The target was a GTP-dependent dephospho-CoA kinase from Thermoprotei.

Target sequence: MILSKLPQDLRKVIAKPHGLVIIDGHEFVTSVLYRFIHKGYEVIAVGDVVTSTCVKHGIKLKLGIVDFKTLRKEIGLLKLNELSMYFDKVLTIKNPAGYLSKEASLKLKELLEDTKSYLVIVDGEEDLLIMPALLYAPNNSLVIYGIPSLGVGMFLVNPEVKVIVKALVENFTTMLKLKIPKT

Starting minibinder: QDISIDGLIEVVRQMMRSVRANDAPGDPELESMMRELDEIAAAKPDRLFQLIALFGLFMSFQKRLKRRNQ

Folding the sequences together gives this model.
Amino acid sequence: MILSKLPQDLRKVIAKPHGLVIIDGHEFVTSVLYRFIHKGYEVIAVGDVVTSTCVKHGIKLKLGIVDFKTLRKEIGLLKLNELSMYFDKVLTIKNPAGYLSKEASLKLKELLEDTKSYLVIVDGEEDLLIMPALLYAPNNSLVIYGIPSLGVGMFLVNPEVKVIVKALVENFTTMLKLKIPKT
Amino acid sequence: QDISIDGLIEVVRQMMRSVRANDAPGDPELESMMRELDEIAAAKPDRLFQLIALFGLFMSFQKRLKRRNQ
């Protein structure tokens, strides 16, 4: 793991037992992923760059979750018609920036329970879709995401990660019930 | 109900404030976590970074709560 170029805040994140940060070019990221794929891990990519990188290097994705807002500024990104050829199906979901919609969460659960692979095009922002990906993906899955200017982060999906995500969601829901009563 | 990153940060902040009020003022570990939470909130434009950092902090906070109950 190469940590020498990380900002101070990001170094604190990777020092905790919840994720792995990979700082390097496409070939190093691919070699790390290869080891997990040989162990039978499915890969879920969140972000335009990591999705394109995976498919260009022959890594099969269960889900590729993209908003296509990065494409006009990044060299080597695949266009929709090129990227879609690496998935069984393509669909669009809405997820407002800064939010995780309940509808988007439930849709991701459905897709993760399906045997087919999907290119998921997000109208909005895809960042918080990491939460339902972690919650609903099978154990022995990888959720990978791009860290702007730094590299690739990944979560190893396991029961401990799921407990953390579930606890956050449950506490958030409880707080809303106490603050916004229904008629 | 939709979940916002700002809402998640506020939930964790309220949980930490409750623990501080009920347990013992001046717990250095809890004060350090609350400062880290303020740093996460200040990274507002970078929502992915906020989410990842919040997961790590919340995990640490849950482990502290577990130690207290044992």
């Amino acid at each position: 793991m190469i940590l020498s170029k990380l900002p101070q805040d990001l170094r604190k994140v990777i020092a905790k037992p919840h994720g792995l940060v990979i700082i390097d070019g496409h070939e190093f990221v691919t070699s790390v992923l290869y080891r997990f794929i040989h162990k039978g891990y499915e890969v879920i990519a969140v972000g335009d760059v990591v999705t394109s990188t995976c498919v260009k290097h022959g890594i099969k994705l269960k889900l590729g979750i993209v908003d296509f807002k990065t494409l006009r500024k990044e060299i080597g990104l695949l266009k929709l018609n090129e990227l879609s050829m690496y998935f069984d199906k393509v669909l669009t979901i809405k997820n407002p920036a800064g939010y995780l919609s309940k509808e988007a969460s439930l849709k991701l659960k459905e897709l993760l329970e399906d045997t087919k692979s999907y290119l998921v095009i997000v109208d909005g922002e895809e960042d918080l879709l990491i939460m339902p990906a972690l919650l609903y993906a099978p154990n022995n899955s990888l959720v990978i995401y791009g860290i702007p200017s730094l590299g690739v982060g990944m979560f190893l999906v396991n029961p401990e990660v799921k407990v953390i995500v579930k606890a956050l969601v449950e506490n958030f829901t409880t707080m809303l019930k106490l603050k916004i009563p229904k008629t | 109900q939709d979940i916002s990153i700002d809402g998640l940060i506020e939930v964790v902040r309220q949980m930490m404030r409750s623990v501080r009020a009920n347990d013992a003022p001046g717990d250095p570990e809890l004060e350090s976590m609350m400062r880290e939470l303020d740093e996460i909130a200040a990274a507002k434009p970078d929502r992915l970074f906020q989410l990842i950092a919040l997961f790590g902090l919340f995990m640490s906070f849950q482990k502290r709560l577990k130690r207290r109950n044992q």

Every structure and binding change here was predicted by computation, and none was confirmed by measurement.

Predicted affinity after I3V was reduced, so the starting design remained the parent, the best so far and the base for new edits. The binder's Ile3, in a loop, had shared a backbone hydrogen bond with target Leu100 and packed against Val169 and Phe172. The mutant could not be placed reliably, but valine, one carbon shorter, may have underfilled that hydrophobic patch.

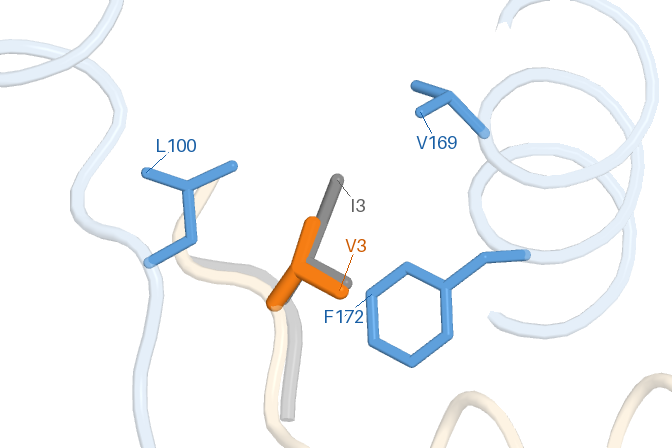
I3V beside Leu100, Val169 and Phe172, with the old side chain gray, the new one orange and target residues blue. Throughout, dashed lines are the polar contacts of just the one model drawn; the description keeps to bonds found in a majority of the models.

My guess, from the prediction, was that L8M weakened binding. Leu8, on the binder's first helix, had nestled against target Met131, Leu168 and Phe172. The mutant's position was uncertain. Methionine is also hydrophobic, so perhaps leucine's branched, less flexible shape mattered.

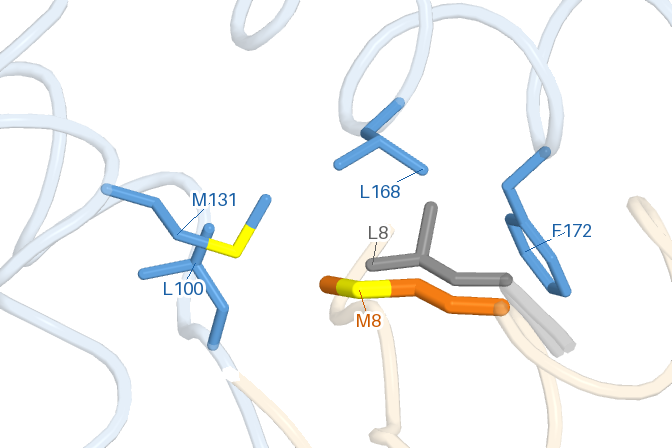
L8M with target Leu100, Met131, Leu168 and Phe172.

The I3F+L51M+F55V mutant's predicted affinity seemed lower than the parent's. Besides replacing Ile3, it changed the binder's third helix, where Leu51 had met target Leu128 and Met131, and Phe55 had met Met131, Phe155 and Leu168. With several hydrophobic contacts reshaped and no dependable model of the complex, I could not blame any one edit.

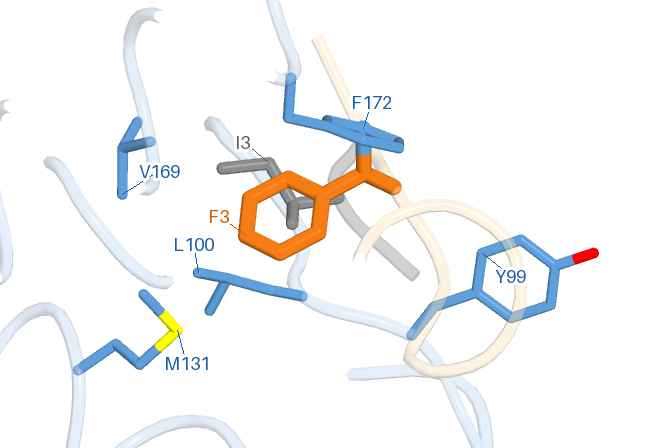
I3F with target Tyr99, Leu100, Met131, Val169 and Phe172.

Here Q62K lowered predicted binding. Gln62, on the binder's third helix, had only grazed target Ala167. Lysine added a positive charge, and the mutant found no clear placement. So faint a contact did not explain the loss.

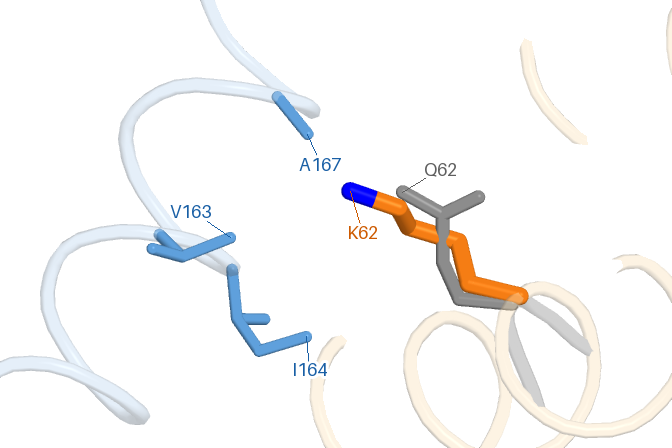
Q62K laid onto the parent's pose, with target Val163, Ile164 and Ala167.

As for binding, the F58V mutant was predicted to be impaired. The ring of Phe58, on the same binder helix, had covered target Ile164, Ala167 and Leu168. The new arrangement was unresolved, though valine was probably too small to span that surface.

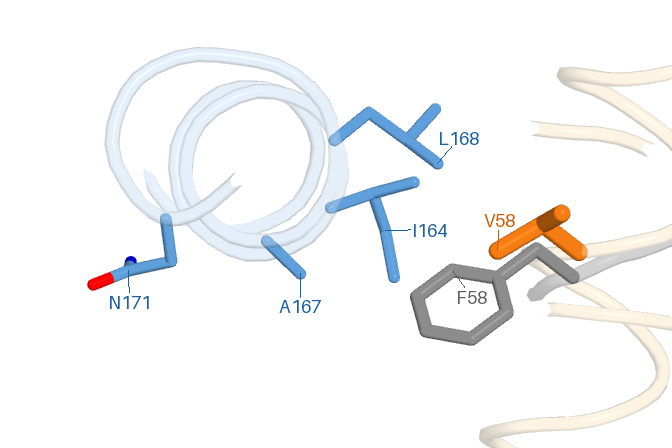
F58V with target Ile164, Ala167, Leu168 and Asn171.

Against the parent, the S4L mutant lost on predicted affinity. Ser4, in the binder's opening loop, had rested on target Tyr99, between neighbours that hydrogen-bonded to the target's backbone. No trustworthy pose emerged, but leucine's bulk may have disturbed that close pairing.

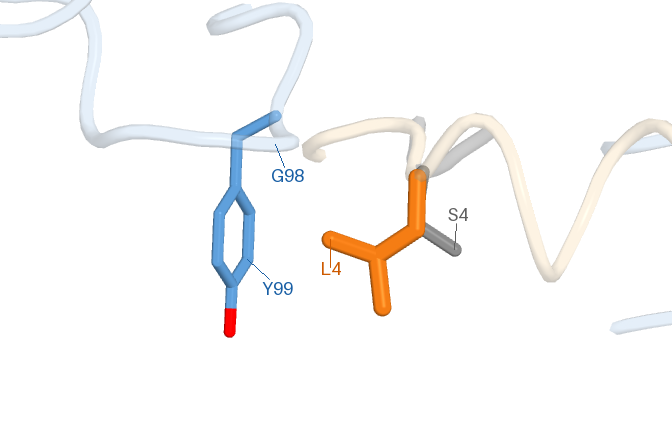
S4L with target Gly98 and Tyr99.

Modelled affinity after Q1R+E39D+R47M went down. The binder's Gln1 had brushed target Lys102 and Leu176, and its Glu39, on the second helix, lay near the like-charged target Asp9. Its Arg47, on the third, had packed on target Gly98 and formed a salt bridge with Glu125. Methionine cannot make that bridge, but the combined edits and an uncertain pose left the cause open.

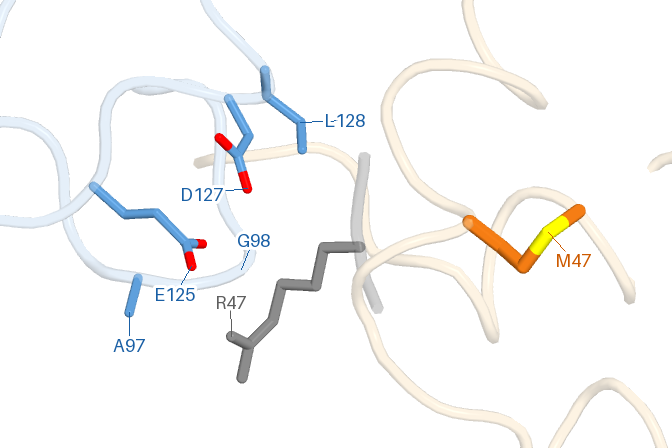
R47M laid onto the parent's pose, with target Ala97, Gly98, Glu125, Asp127 and Leu128.

Going by the calculation, I guessed that L57F weakened binding. Leu57, on the binder's third helix, had no lasting contact with the target, and the mutant could not be positioned with confidence. The contacts offered no explanation.

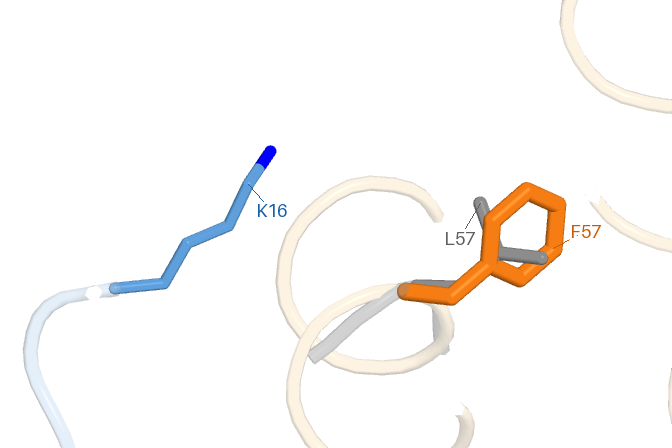
L57F with target Lys16.

The I5T mutant apparently had lower computed affinity than the parent. Ile5, on the binder's first helix, had made a backbone hydrogen bond with target Gly98. Threonine keeps those backbone atoms, so I suspected its smaller, more polar side chain, though the mutant's pose was too doubtful to check.

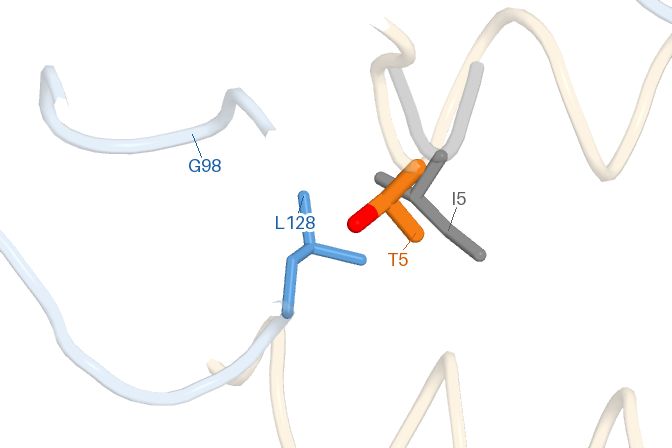
I5T with target Gly98 and Leu128.

Here Q1R, on its own, kept predicted binding about steady. Where the binder's terminal glutamine had skimmed target Lys102 and Leu176, arginine packed against Leu176, to no evident benefit. The edit was not kept. It did suggest that the earlier loss with Q1R+E39D+R47M involved one or both of the other edits.

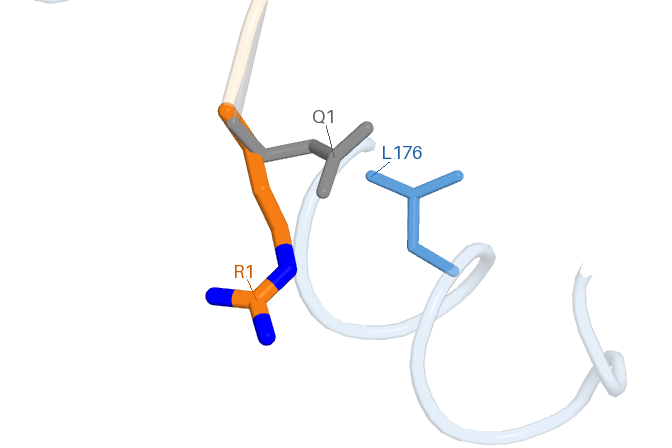
Q1R with target Leu176.

In predicted binding, the A53V+L57K+M59R mutant was greatly improved, and it became the parent. All three edits lay on the binder's third helix. Ala53 had hardly reached target Val13, whereas Val53 packed against Val21 and Phe155. Lys57, like the leucine before it, made no stable contact. Met59 had lain against target His18 and Ile164, while Arg59 lay against Ile164 and Ala167.

The whole binder also shifted. Its Ile5 gained target Leu128, and its Asp46 gained Tyr145 and Ile147. Its Leu51 left target Leu128, and its Arg47 lost both Gly98 and the Glu125 salt bridge. Better hydrophobic seating may have outweighed those losses, but no single edit could take the credit.

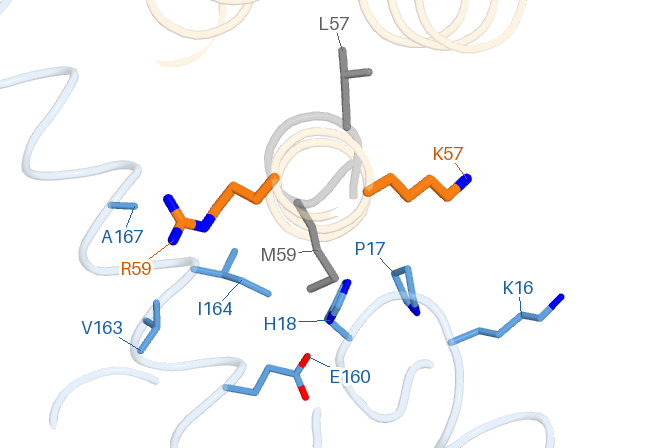
M59R and L57K with target Lys16, Pro17, His18, Glu160, Val163, Ile164 and Ala167.

Against this new parent, the G56R mutant fell behind on predicted affinity. Gly56, on the binder's third helix, had scarcely met target His18 and Ile164. Arginine packed against both, hydrogen-bonded to His18 and formed a salt bridge with Glu160. Elsewhere, however, binder Phe49, Ile52 and Val53 lost target Met154, Val165 and Phe155, respectively. The long side chain may have propped the helix away, trading hydrophobic packing for less valuable polar contacts.

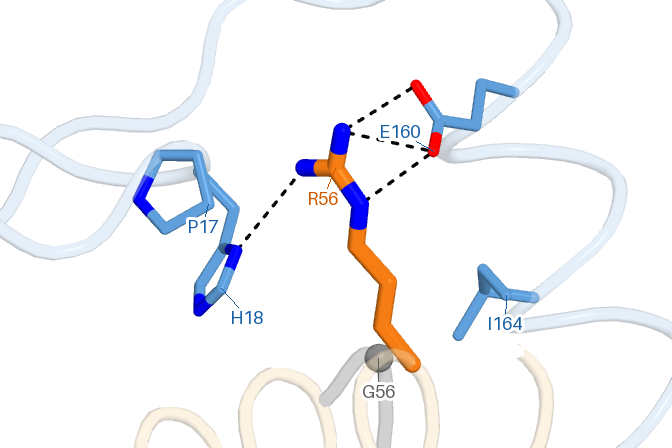
G56R with target Pro17, His18, Glu160 and Ile164.

Computed affinity after G7L was sharply reduced. Gly7, on the binder's first helix, had sat lightly against target Phe172 and Met175. Leucine packed against Gly98 and Phe172, and the binder moved. Its Ser4 gained a hydrogen bond to the backbone of target Gly98 and contact with Leu128, and its Pro45 reached Leu150. But binder Asp2 lost target Ser101 and its hydrogen bond to the Lys102 backbone, while Ile3 lost its backbone bond to Leu100. I inferred that added bulk had pried the opening loop out of place.

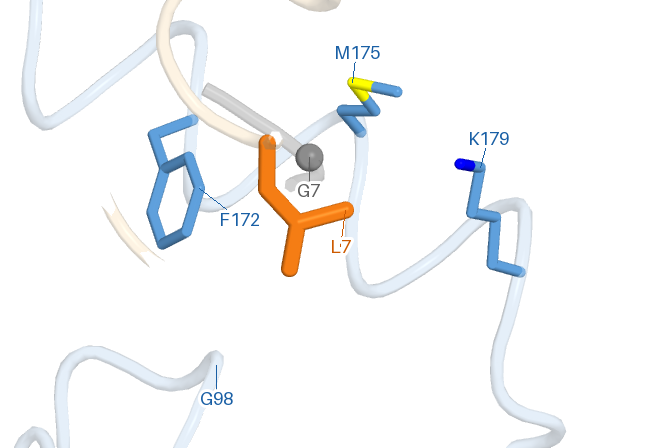
G7L with target Gly98, Phe172, Met175 and Lys179.

My reading of the prediction was that G7W+D46F+L48Y weakened binding severely. The binder's loop residue Asp46 had hydrogen-bonded to target Tyr145 and packed against it and Ile147. Its Leu48, on the third helix, had contacted target Leu128 and Met131. The mutant had no credible placement. Tryptophan could have crowded position 7 as leucine seemed to, but any of the new rings might have contributed.

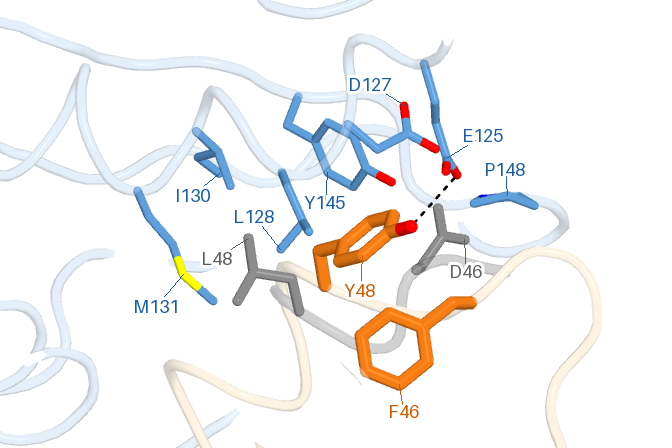
L48Y and D46F with target Glu125, Asp127, Leu128, Ile130, Met131, Tyr145 and Pro148.

The F49P mutant's predicted affinity appeared higher than the parent's, and the edit was kept. Phe49, near the start of the binder's third helix, had spread over target Val21, Tyr145, Gly153, Met154 and Phe155. Proline retained Tyr145 and Phe155 and added Ile130, while binder Asp46 stopped packing on Tyr145 and Ile147. Proline is often comfortable in a helix's first turn, and its compact ring may have fitted more snugly.

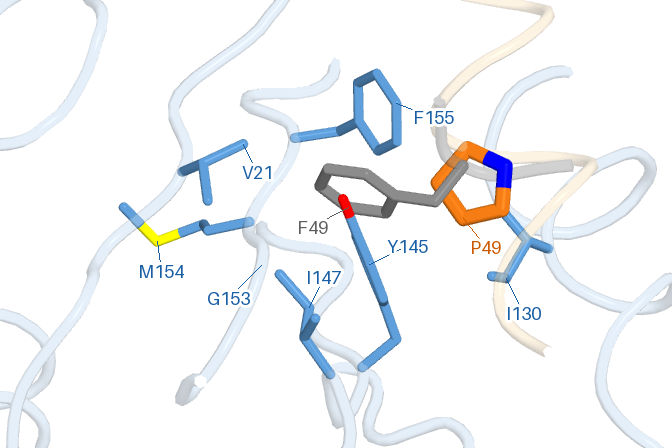
F49P with target Val21, Ile130, Tyr145, Ile147, Gly153, Met154 and Phe155.

The best design thus carried A53V+L57K+M59R+F49P. It had a confidently modelled interface and was predicted to bind far better than the start.

Final sequence: QDISIDGLIEVVRQMMRSVRANDAPGDPELESMMRELDEIAAAKPDRLPQLIVLFGKFRSFQKRLKRRNQ

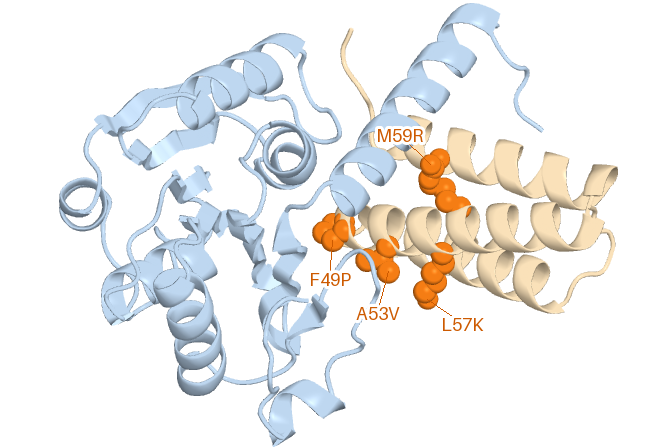
The final complex, with the target pale blue, the binder pale orange and the changed side chains as orange spheres.

So what did this target want? The predictions favored a binder whose Asp2, Ile3 and Ile5 hydrogen-bonded to the target's backbone at Lys102, Leu100 and Gly98, with a small serine at binder position 4 and glycine at 7. They favored branched hydrophobic side chains, Ile3, Ile5, Leu8 and Val11, against the target surface formed by Leu128, Met131, Leu168, Val169 and Phe172.

On the binder's third helix, they favored hydrophobic Leu48, Pro49, Ile52 and Val53 across target Leu128, Ile130, Met131, Tyr145, Phe155 and Val165, with Phe55 over Ala167 and Leu168. Val53, Lys57 and Arg59 were supported only as a set.

The predictions argued against bulk at binder positions 4, 7 and 56, against shrinking Ile3, Ile5 or, in the starting pose, Phe58, and against adding a salt bridge at the expense of hydrophobic fit.